# Fitting a minibinder to the strands and loops of an E3 ubiquitin ligase

An exposed stretch of protein backbone is an awkward thing to bind. Its polar groups already hydrogen-bond with water, so a binder must replace that water with well-aligned partners while also accommodating nearby nonpolar and charged side chains. Here a 66-residue minibinder meets this problem on an E3 ubiquitin-protein ligase from Acanthomorphata, possibly a single domain of it. All structures and outcomes come from computational prediction, and no binding was measured.

Target sequence: MGHNGPHELLNSVHEYTWISEGSVVKITYVIPDGIQSVDHPAPGQPFTGGTFEAFLPDCAQTRRLLPRLREAFSRGHTFTVMGGKVKWDSIPHKTSLHGGKTTNGYPDSTYLNRLSTILTSLGIP

Starting binder: LLHLLPKLKKAKKNILKIEVIEEENDDGSKAYTVGVKYRDKKGEIRELYFFAENDEDYAFIMKALQ

In the starting model, binder Tyr49 and Phe51 form backbone hydrogen bonds with the target's Glu21–Ser23 segment, and their rings cover nonpolar residues nearby. The binder's first helix touches the same segment, while its first two strands face target Leu97, His98 and Pro107. Each mutant is made from, and compared with, the best design so far, called the reference.

## The pairing strand and the adjacent helix

What is the predicted effect of Lys7Ala with Phe51Leu on binding? Neutral, so the reference stays. Binder Ala7 gives up lysine's hydrogen bonds to target Ser20 and Gly22. Leu51 loses touch with target Leu97 but keeps the backbone bond to Ser23 and still rests against Val24, Pro57 and Tyr106. Leucine seems to do much of the ring's job, although the two edits could be offsetting each other.

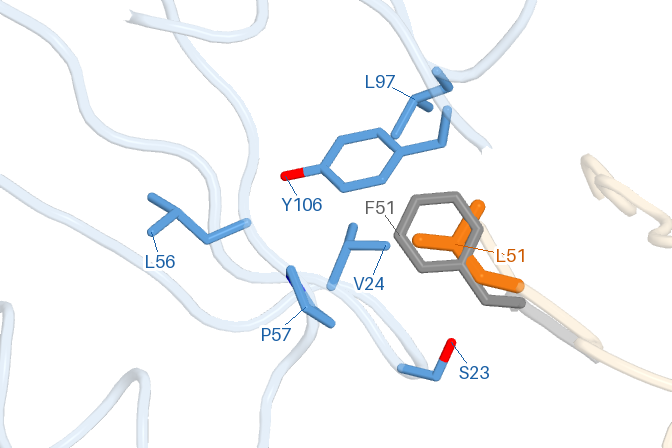
Phe51Leu beside target Val24, Pro57, Leu97 and Tyr106, with the old side chain gray, the new one orange and target residues blue. Throughout, dashed lines are the polar contacts of just the one model drawn; only those that persist from model to model count as bonds in the text.

Would Leu48Ala with Phe51Ile be expected to change how the binder holds the target? Yes, it is predicted to bind far more weakly. In the reference, binder Leu48 lies against target Glu21 and Gly22, and Phe51 covers the patch around target Val24. The mutant cannot be placed reliably. Isoleucine, which branches next to the backbone, may fit that patch poorly, but the blame cannot be divided between the edits.

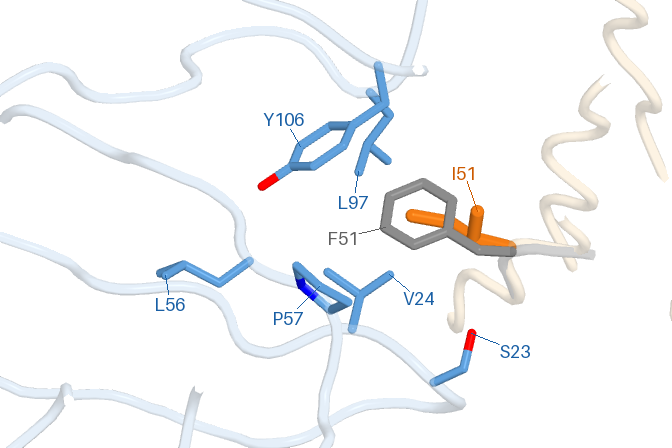
Phe51Ile with target Ser23, Val24, Pro57, Leu97 and Tyr106.

Is Leu48Pro predicted to be affinity-enhancing, affinity-reducing or affinity-neutral? Affinity-enhancing, and it becomes the reference. In this binder loop, proline keeps contact with target Glu21 and lets go of Gly22. Binder Tyr49 also loses its backbone bond to target Glu21 and its packing against Glu21 and Val24. These losses do not explain a gain; perhaps proline stiffens the approach to the pairing strand.

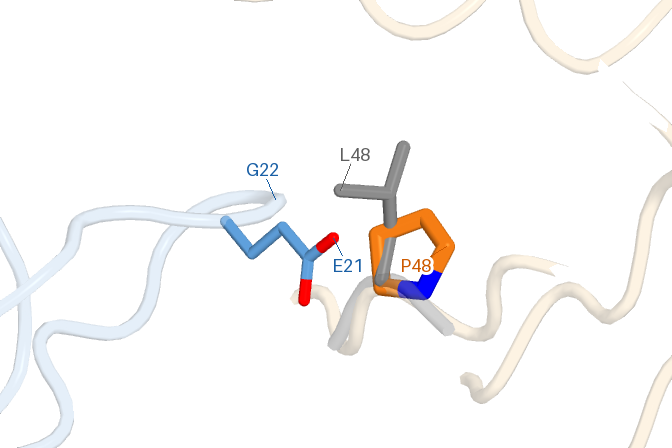
Leu48Pro next to target Glu21 and Gly22.

Does the Lys9Leu mutant outperform the reference in predicted binding? No, it underperforms. Neither residue at this binder helix position touches the target steadily, so the contacts offer no explanation.

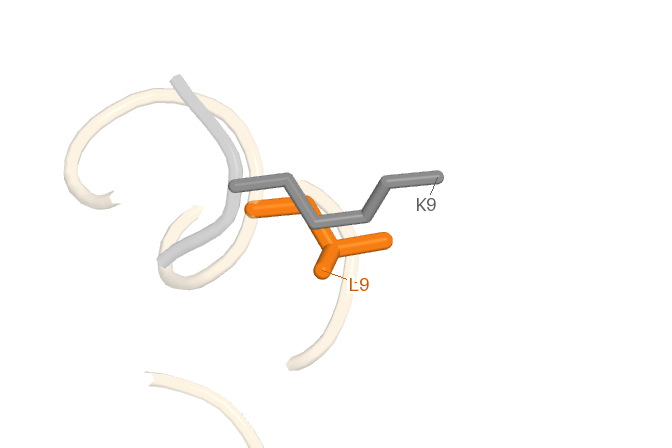
Lys9Leu, with no target residue near enough to draw.

How does Tyr49Arg affect modelled binding? Negatively. Arginine preserves this strand residue's backbone bond to target Ser23 and its contact with Leu97. Elsewhere, binder Lys7 gains a salt bridge to target Asp58, while binder Thr33 loses its hydrogen bond to the target's Leu97 backbone. A flexible, charged chain may cover Leu97 less well than a tyrosine ring.

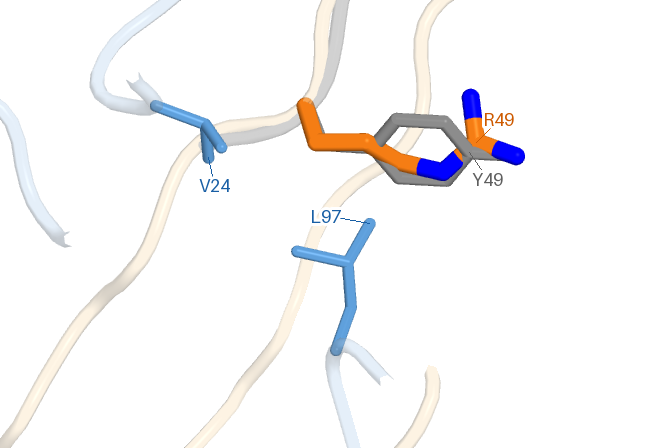
Tyr49Arg near target Val24 and Leu97.

Would Tyr49Leu bind any differently from the reference in the prediction? Yes, far more weakly. Where tyrosine pairs with target Ser23 and leans on Leu97, leucine yields no dependable bound arrangement. Nonpolar character alone is apparently insufficient here, and reach or flatness may matter.

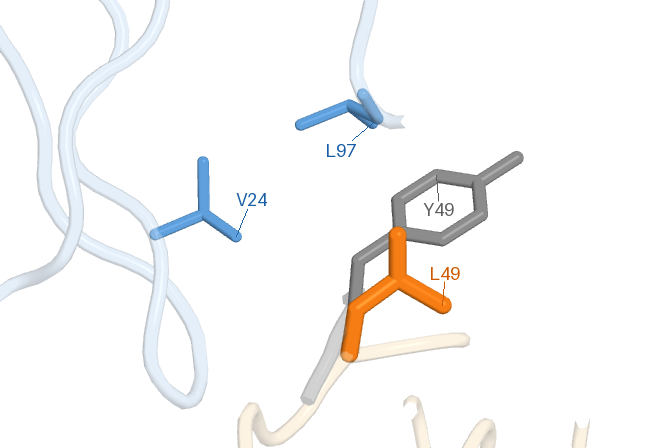
Tyr49Leu near target Val24 and Leu97.

## The first strand and the pairing strand

Is Leu2Lys with Glu23Ser expected to enhance affinity, reduce it or leave it alone? It enhances predicted affinity, and both edits enter the reference. Binder position 2 has no steady target contact before or after. The binder's new Ser23 retains the hydrogen bond to the target's Gly99 backbone and the contact with Pro107, while releasing His98. A short, uncharged side chain may make that bond at less cost, though either edit could be responsible.

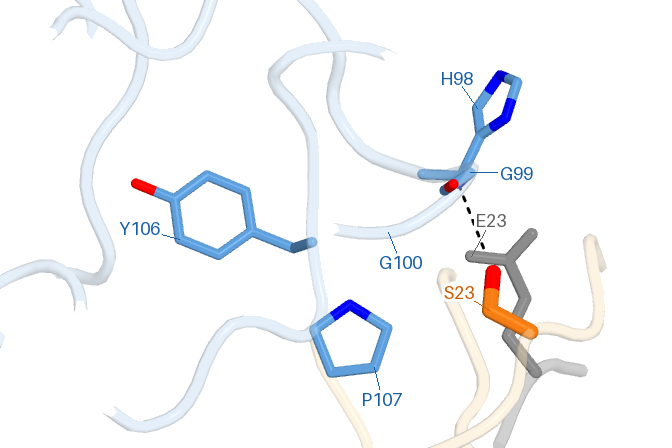
Glu23Ser among target His98, Gly99 and Pro107.

Is Phe51Pro predicted to outperform the reference at binding? No, it underperforms by a wide margin. Binder Phe51 bonds through its backbone to target Ser23 and covers Val24, Pro57, Leu97 and Tyr106, whereas the mutant has no convincing placement. Proline lacks both a backbone NH and the ring's reach, so it probably disrupts pairing and packing together.

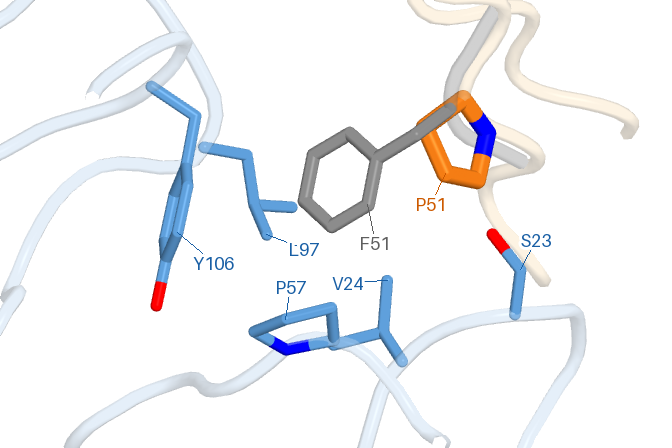
Phe51Pro laid onto the earlier design's pose, with target Ser23, Val24, Pro57 and Tyr106.

What effect do Tyr49Phe and Phe50Val together have on computed binding? A strongly negative one. Binder Tyr49 ordinarily touches target Leu97, and Phe50 lies over target Gly22, but with both changed the complex becomes uncertain. The missing hydroxyl, the missing ring at position 50, or both could be the cause.

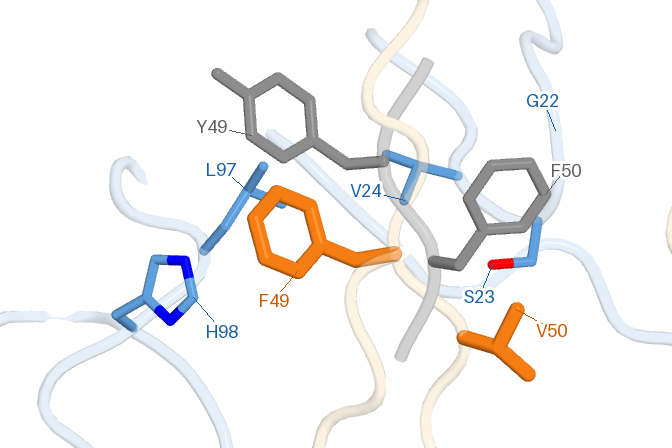
Tyr49Phe and Phe50Val with target Gly22, Ser23, Val24 and Leu97.

Would Ser23Asn in the binder alter its predicted grip? Yes, it weakens it. Asparagine keeps the bond to target Gly99 and the contact with Pro107, and adds His98, but binder Ala31 slips off Pro107. The extra bulk may hold the neighboring strand away, consistent with the earlier gain when serine replaces glutamate.

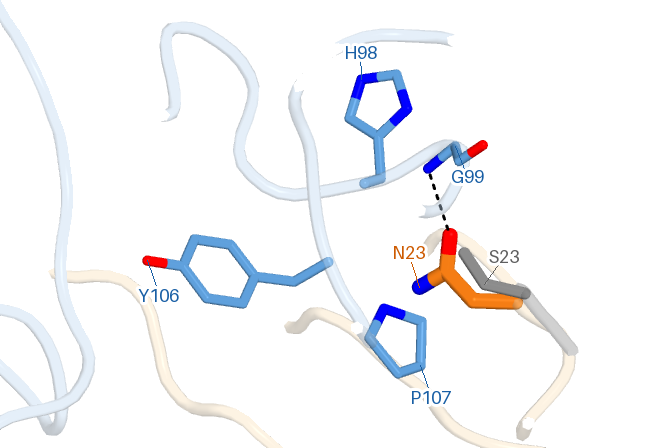
Binder Ser23Asn beside target His98, Gly99 and Pro107.

Does Leu4Thr with Tyr49Asn count as affinity-enhancing, affinity-reducing or affinity-neutral in the model? Sharply affinity-reducing. In the reference, binder Leu4 touches target Ser23 and binder Tyr49 touches target Leu97; the mutant finds no trustworthy position. Both edits put small polar groups in place of larger packing surfaces, and either might account for the drop.

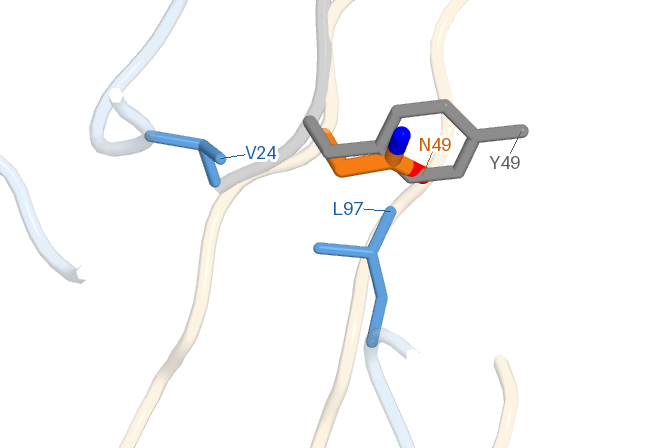
Tyr49Asn superimposed on the earlier design's pose, near target Val24 and Leu97.

Does Phe50Met beat the reference in modelled binding? No, it falls far short. The binder's ring lies against target Gly22, and with methionine the docking is unresolved. Glycine leaves its backbone exposed, which a flat ring plausibly covers better than a flexible chain can.

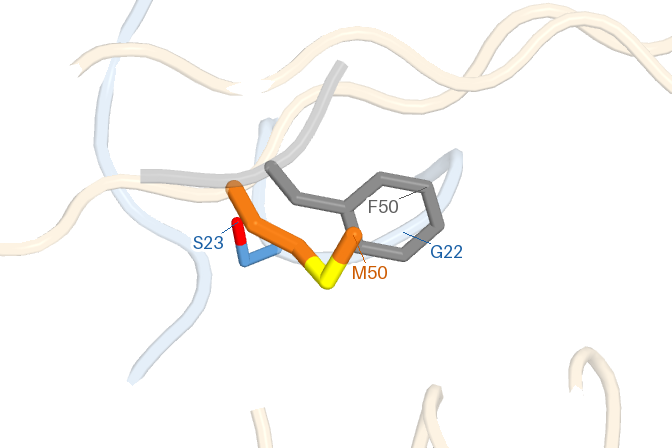
Phe50Met beside target Gly22 and Ser23.

## The sheet facing target Leu97 and Tyr106

What is the effect of Thr33Leu on predicted binding? Positive, and the edit is carried forward. On the binder's second strand, a hydrogen bond to the target's Leu97 backbone gives way to packing against Leu97 and His98. Binder Ser23 also loses its bond to target Gly99, and binder Ala31 and Phe51 ease away from target Pro107 and Leu97, respectively. Burying nonpolar surface at position 33 appears to outweigh these losses.

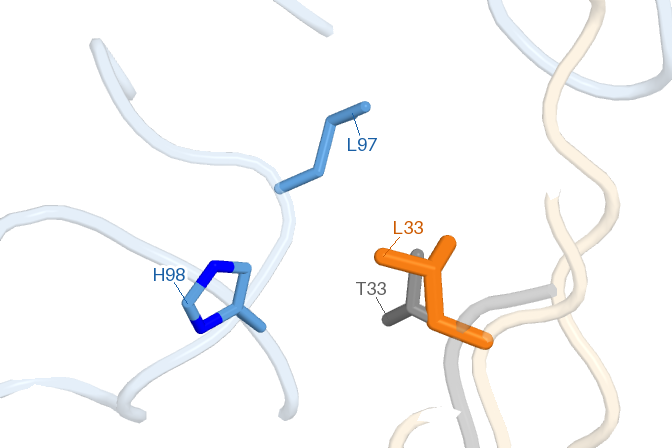
Thr33Leu with target Leu97 and His98.

Would Phe51Asp be expected to bind differently from the reference? Yes, much more weakly. Binder Phe51 still covers target Val24, Pro57 and Tyr106, while aspartate leaves the binding mode undefined. Stripping water from a carboxylate to set it against this largely nonpolar patch is likely to be costly.

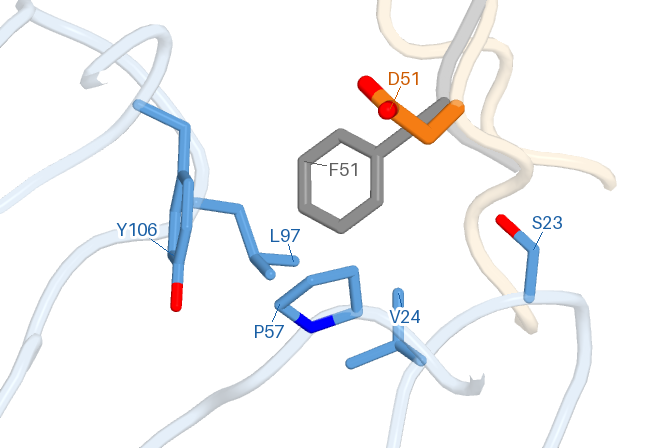
Phe51Asp overlaid on the earlier design's pose, with target Val24, Pro57 and Tyr106.

Does Leu33Met enhance, reduce or preserve computed affinity? It reduces it greatly. Binder Leu33 sits against target Leu97 and His98, but methionine only grazes them. Since the two side chains are similar in size, leucine's branched shape may be what fits.

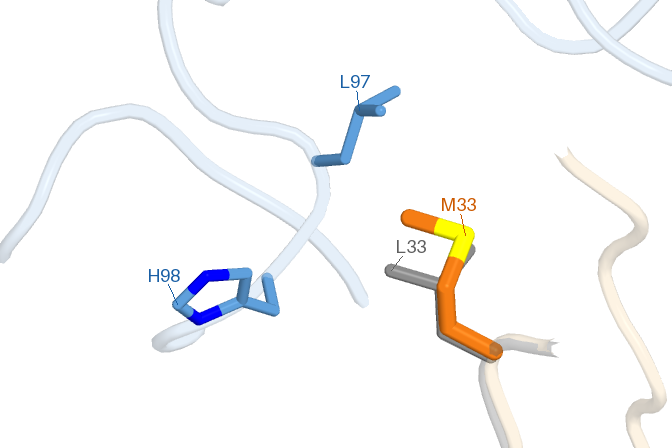
Leu33Met with target Leu97 and His98.

Does the Leu33Phe mutant outperform the reference in predicted binding? No, it underperforms badly. In place of leucine's fit against target Leu97 and His98, no credible complex emerges. The rigid ring is probably too bulky for this space.

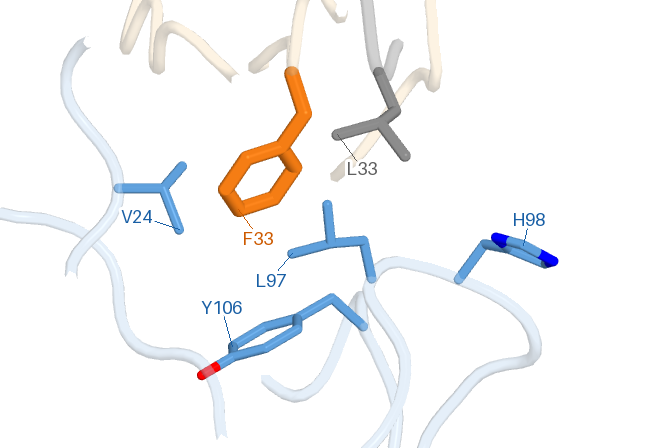
Leu33Phe among target Val24, Leu97, His98 and Tyr106.

## The rim of the interface

What is the modelled effect of Ile21Asn with Ala31Tyr on binding? Negative. Binder Tyr31 reaches target Tyr106 and Pro107, where alanine merely brushes the proline, but binder Asn21 loses isoleucine's contact with target His98. That loss may outweigh the new packing, or tyrosine may itself crowd the interface.

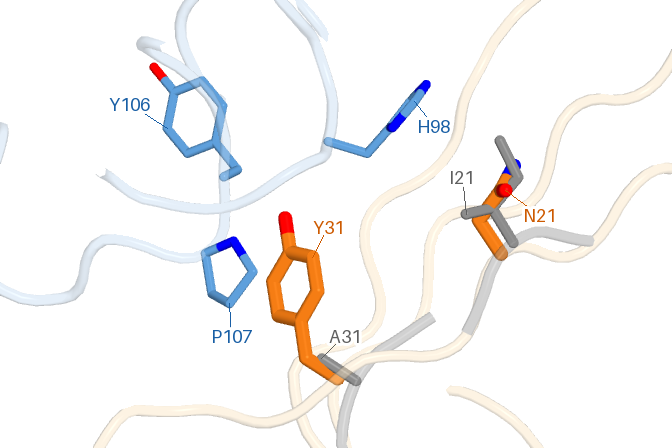
Ala31Tyr and Ile21Asn with target His98, Tyr106 and Pro107.

Would Asp26Glu change predicted binding? No, essentially not, and the reference keeps aspartate. This binder loop residue exchanges a salt bridge with target Lys101 for a hydrogen bond to the backbone of target Ser109, near the like-charged Asp108. The changes may balance, or surrounding water may mute them.

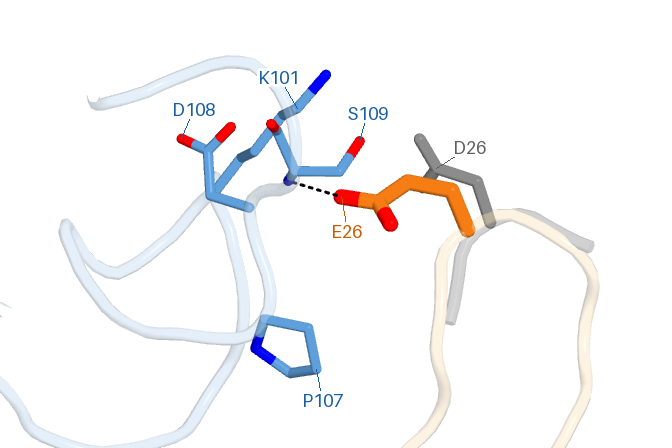
Asp26Glu near target Lys101, Asp108 and Ser109.

Is Leu4Ile with Lys7Glu predicted to be affinity-enhancing, affinity-reducing or affinity-neutral? Affinity-enhancing, and both helix edits are kept. Binder Ile4 only skims target Gly22 and Ser23, where leucine rests on Ser23. Binder Glu7 keeps the bond to the target's Gly22 backbone but loses the packing there, the Ser20 hydrogen bond and the Asp58 salt bridge, and it sits near negatively charged Glu21. Meanwhile, binder Phe51 gains packing against target Ser23. A small shift may seat the strand better, but the contacts explain the gain poorly and neither edit is tested alone.

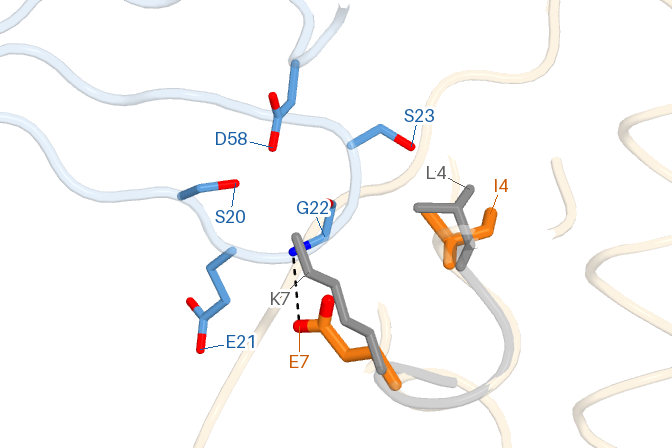
Lys7Glu and Leu4Ile with target Ser20, Glu21, Gly22, Ser23 and Asp58.

## The interface as a whole

The best design carries Leu2Lys, Leu4Ile, Lys7Glu, Glu23Ser, Thr33Leu and Leu48Pro. Its interface is confidently modelled, and it is predicted to bind far better than the starting binder.

Final sequence: LKHILPELKKAKKNILKIEVIESENDDGSKAYLVGVKYRDKKGEIREPYFFAENDEDYAFIMKALQ

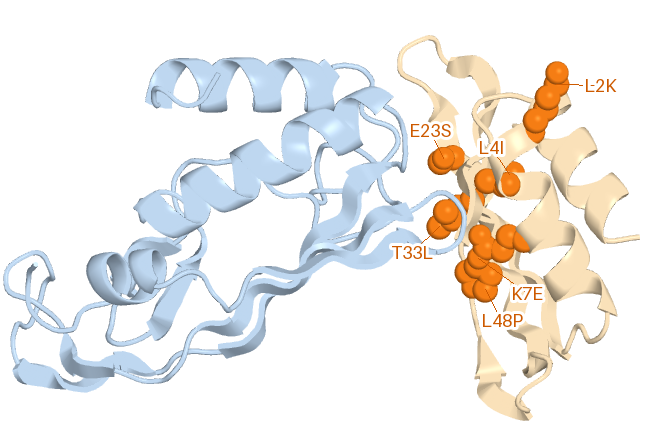
The final complex, with the target pale blue, the binder pale orange and side chains that differ from the start as orange spheres.

The predictions favor a binder strand at positions 49 to 51 whose backbone bonds with target Ser23. On it, they prefer tyrosine at 49 against target Leu97, a flat ring at 50 over target Gly22, and a large nonpolar residue at 51 against target Val24, Pro57 and Tyr106. Phenylalanine serves at 51, and leucine appears tolerable in a paired edit.

Around that strand, the models favor proline at binder position 48 and leucine at 33, against target Leu97 and His98. A small serine suits position 23 beside target Pro107, and more tentatively, a nonpolar residue suits 21 beside target His98. Binder Lys2, Ile4 and Glu7 are supported only as parts of pairs, while position 26 accepts either acidic residue.

The predictions argue against proline or aspartate at binder position 51, methionine at 50, leucine or arginine at 49, methionine or phenylalanine at 33, asparagine at 23 and leucine at 9. Across the central contacts they favor a particular shape, and swapping one nonpolar side chain for another can cost much of the predicted binding.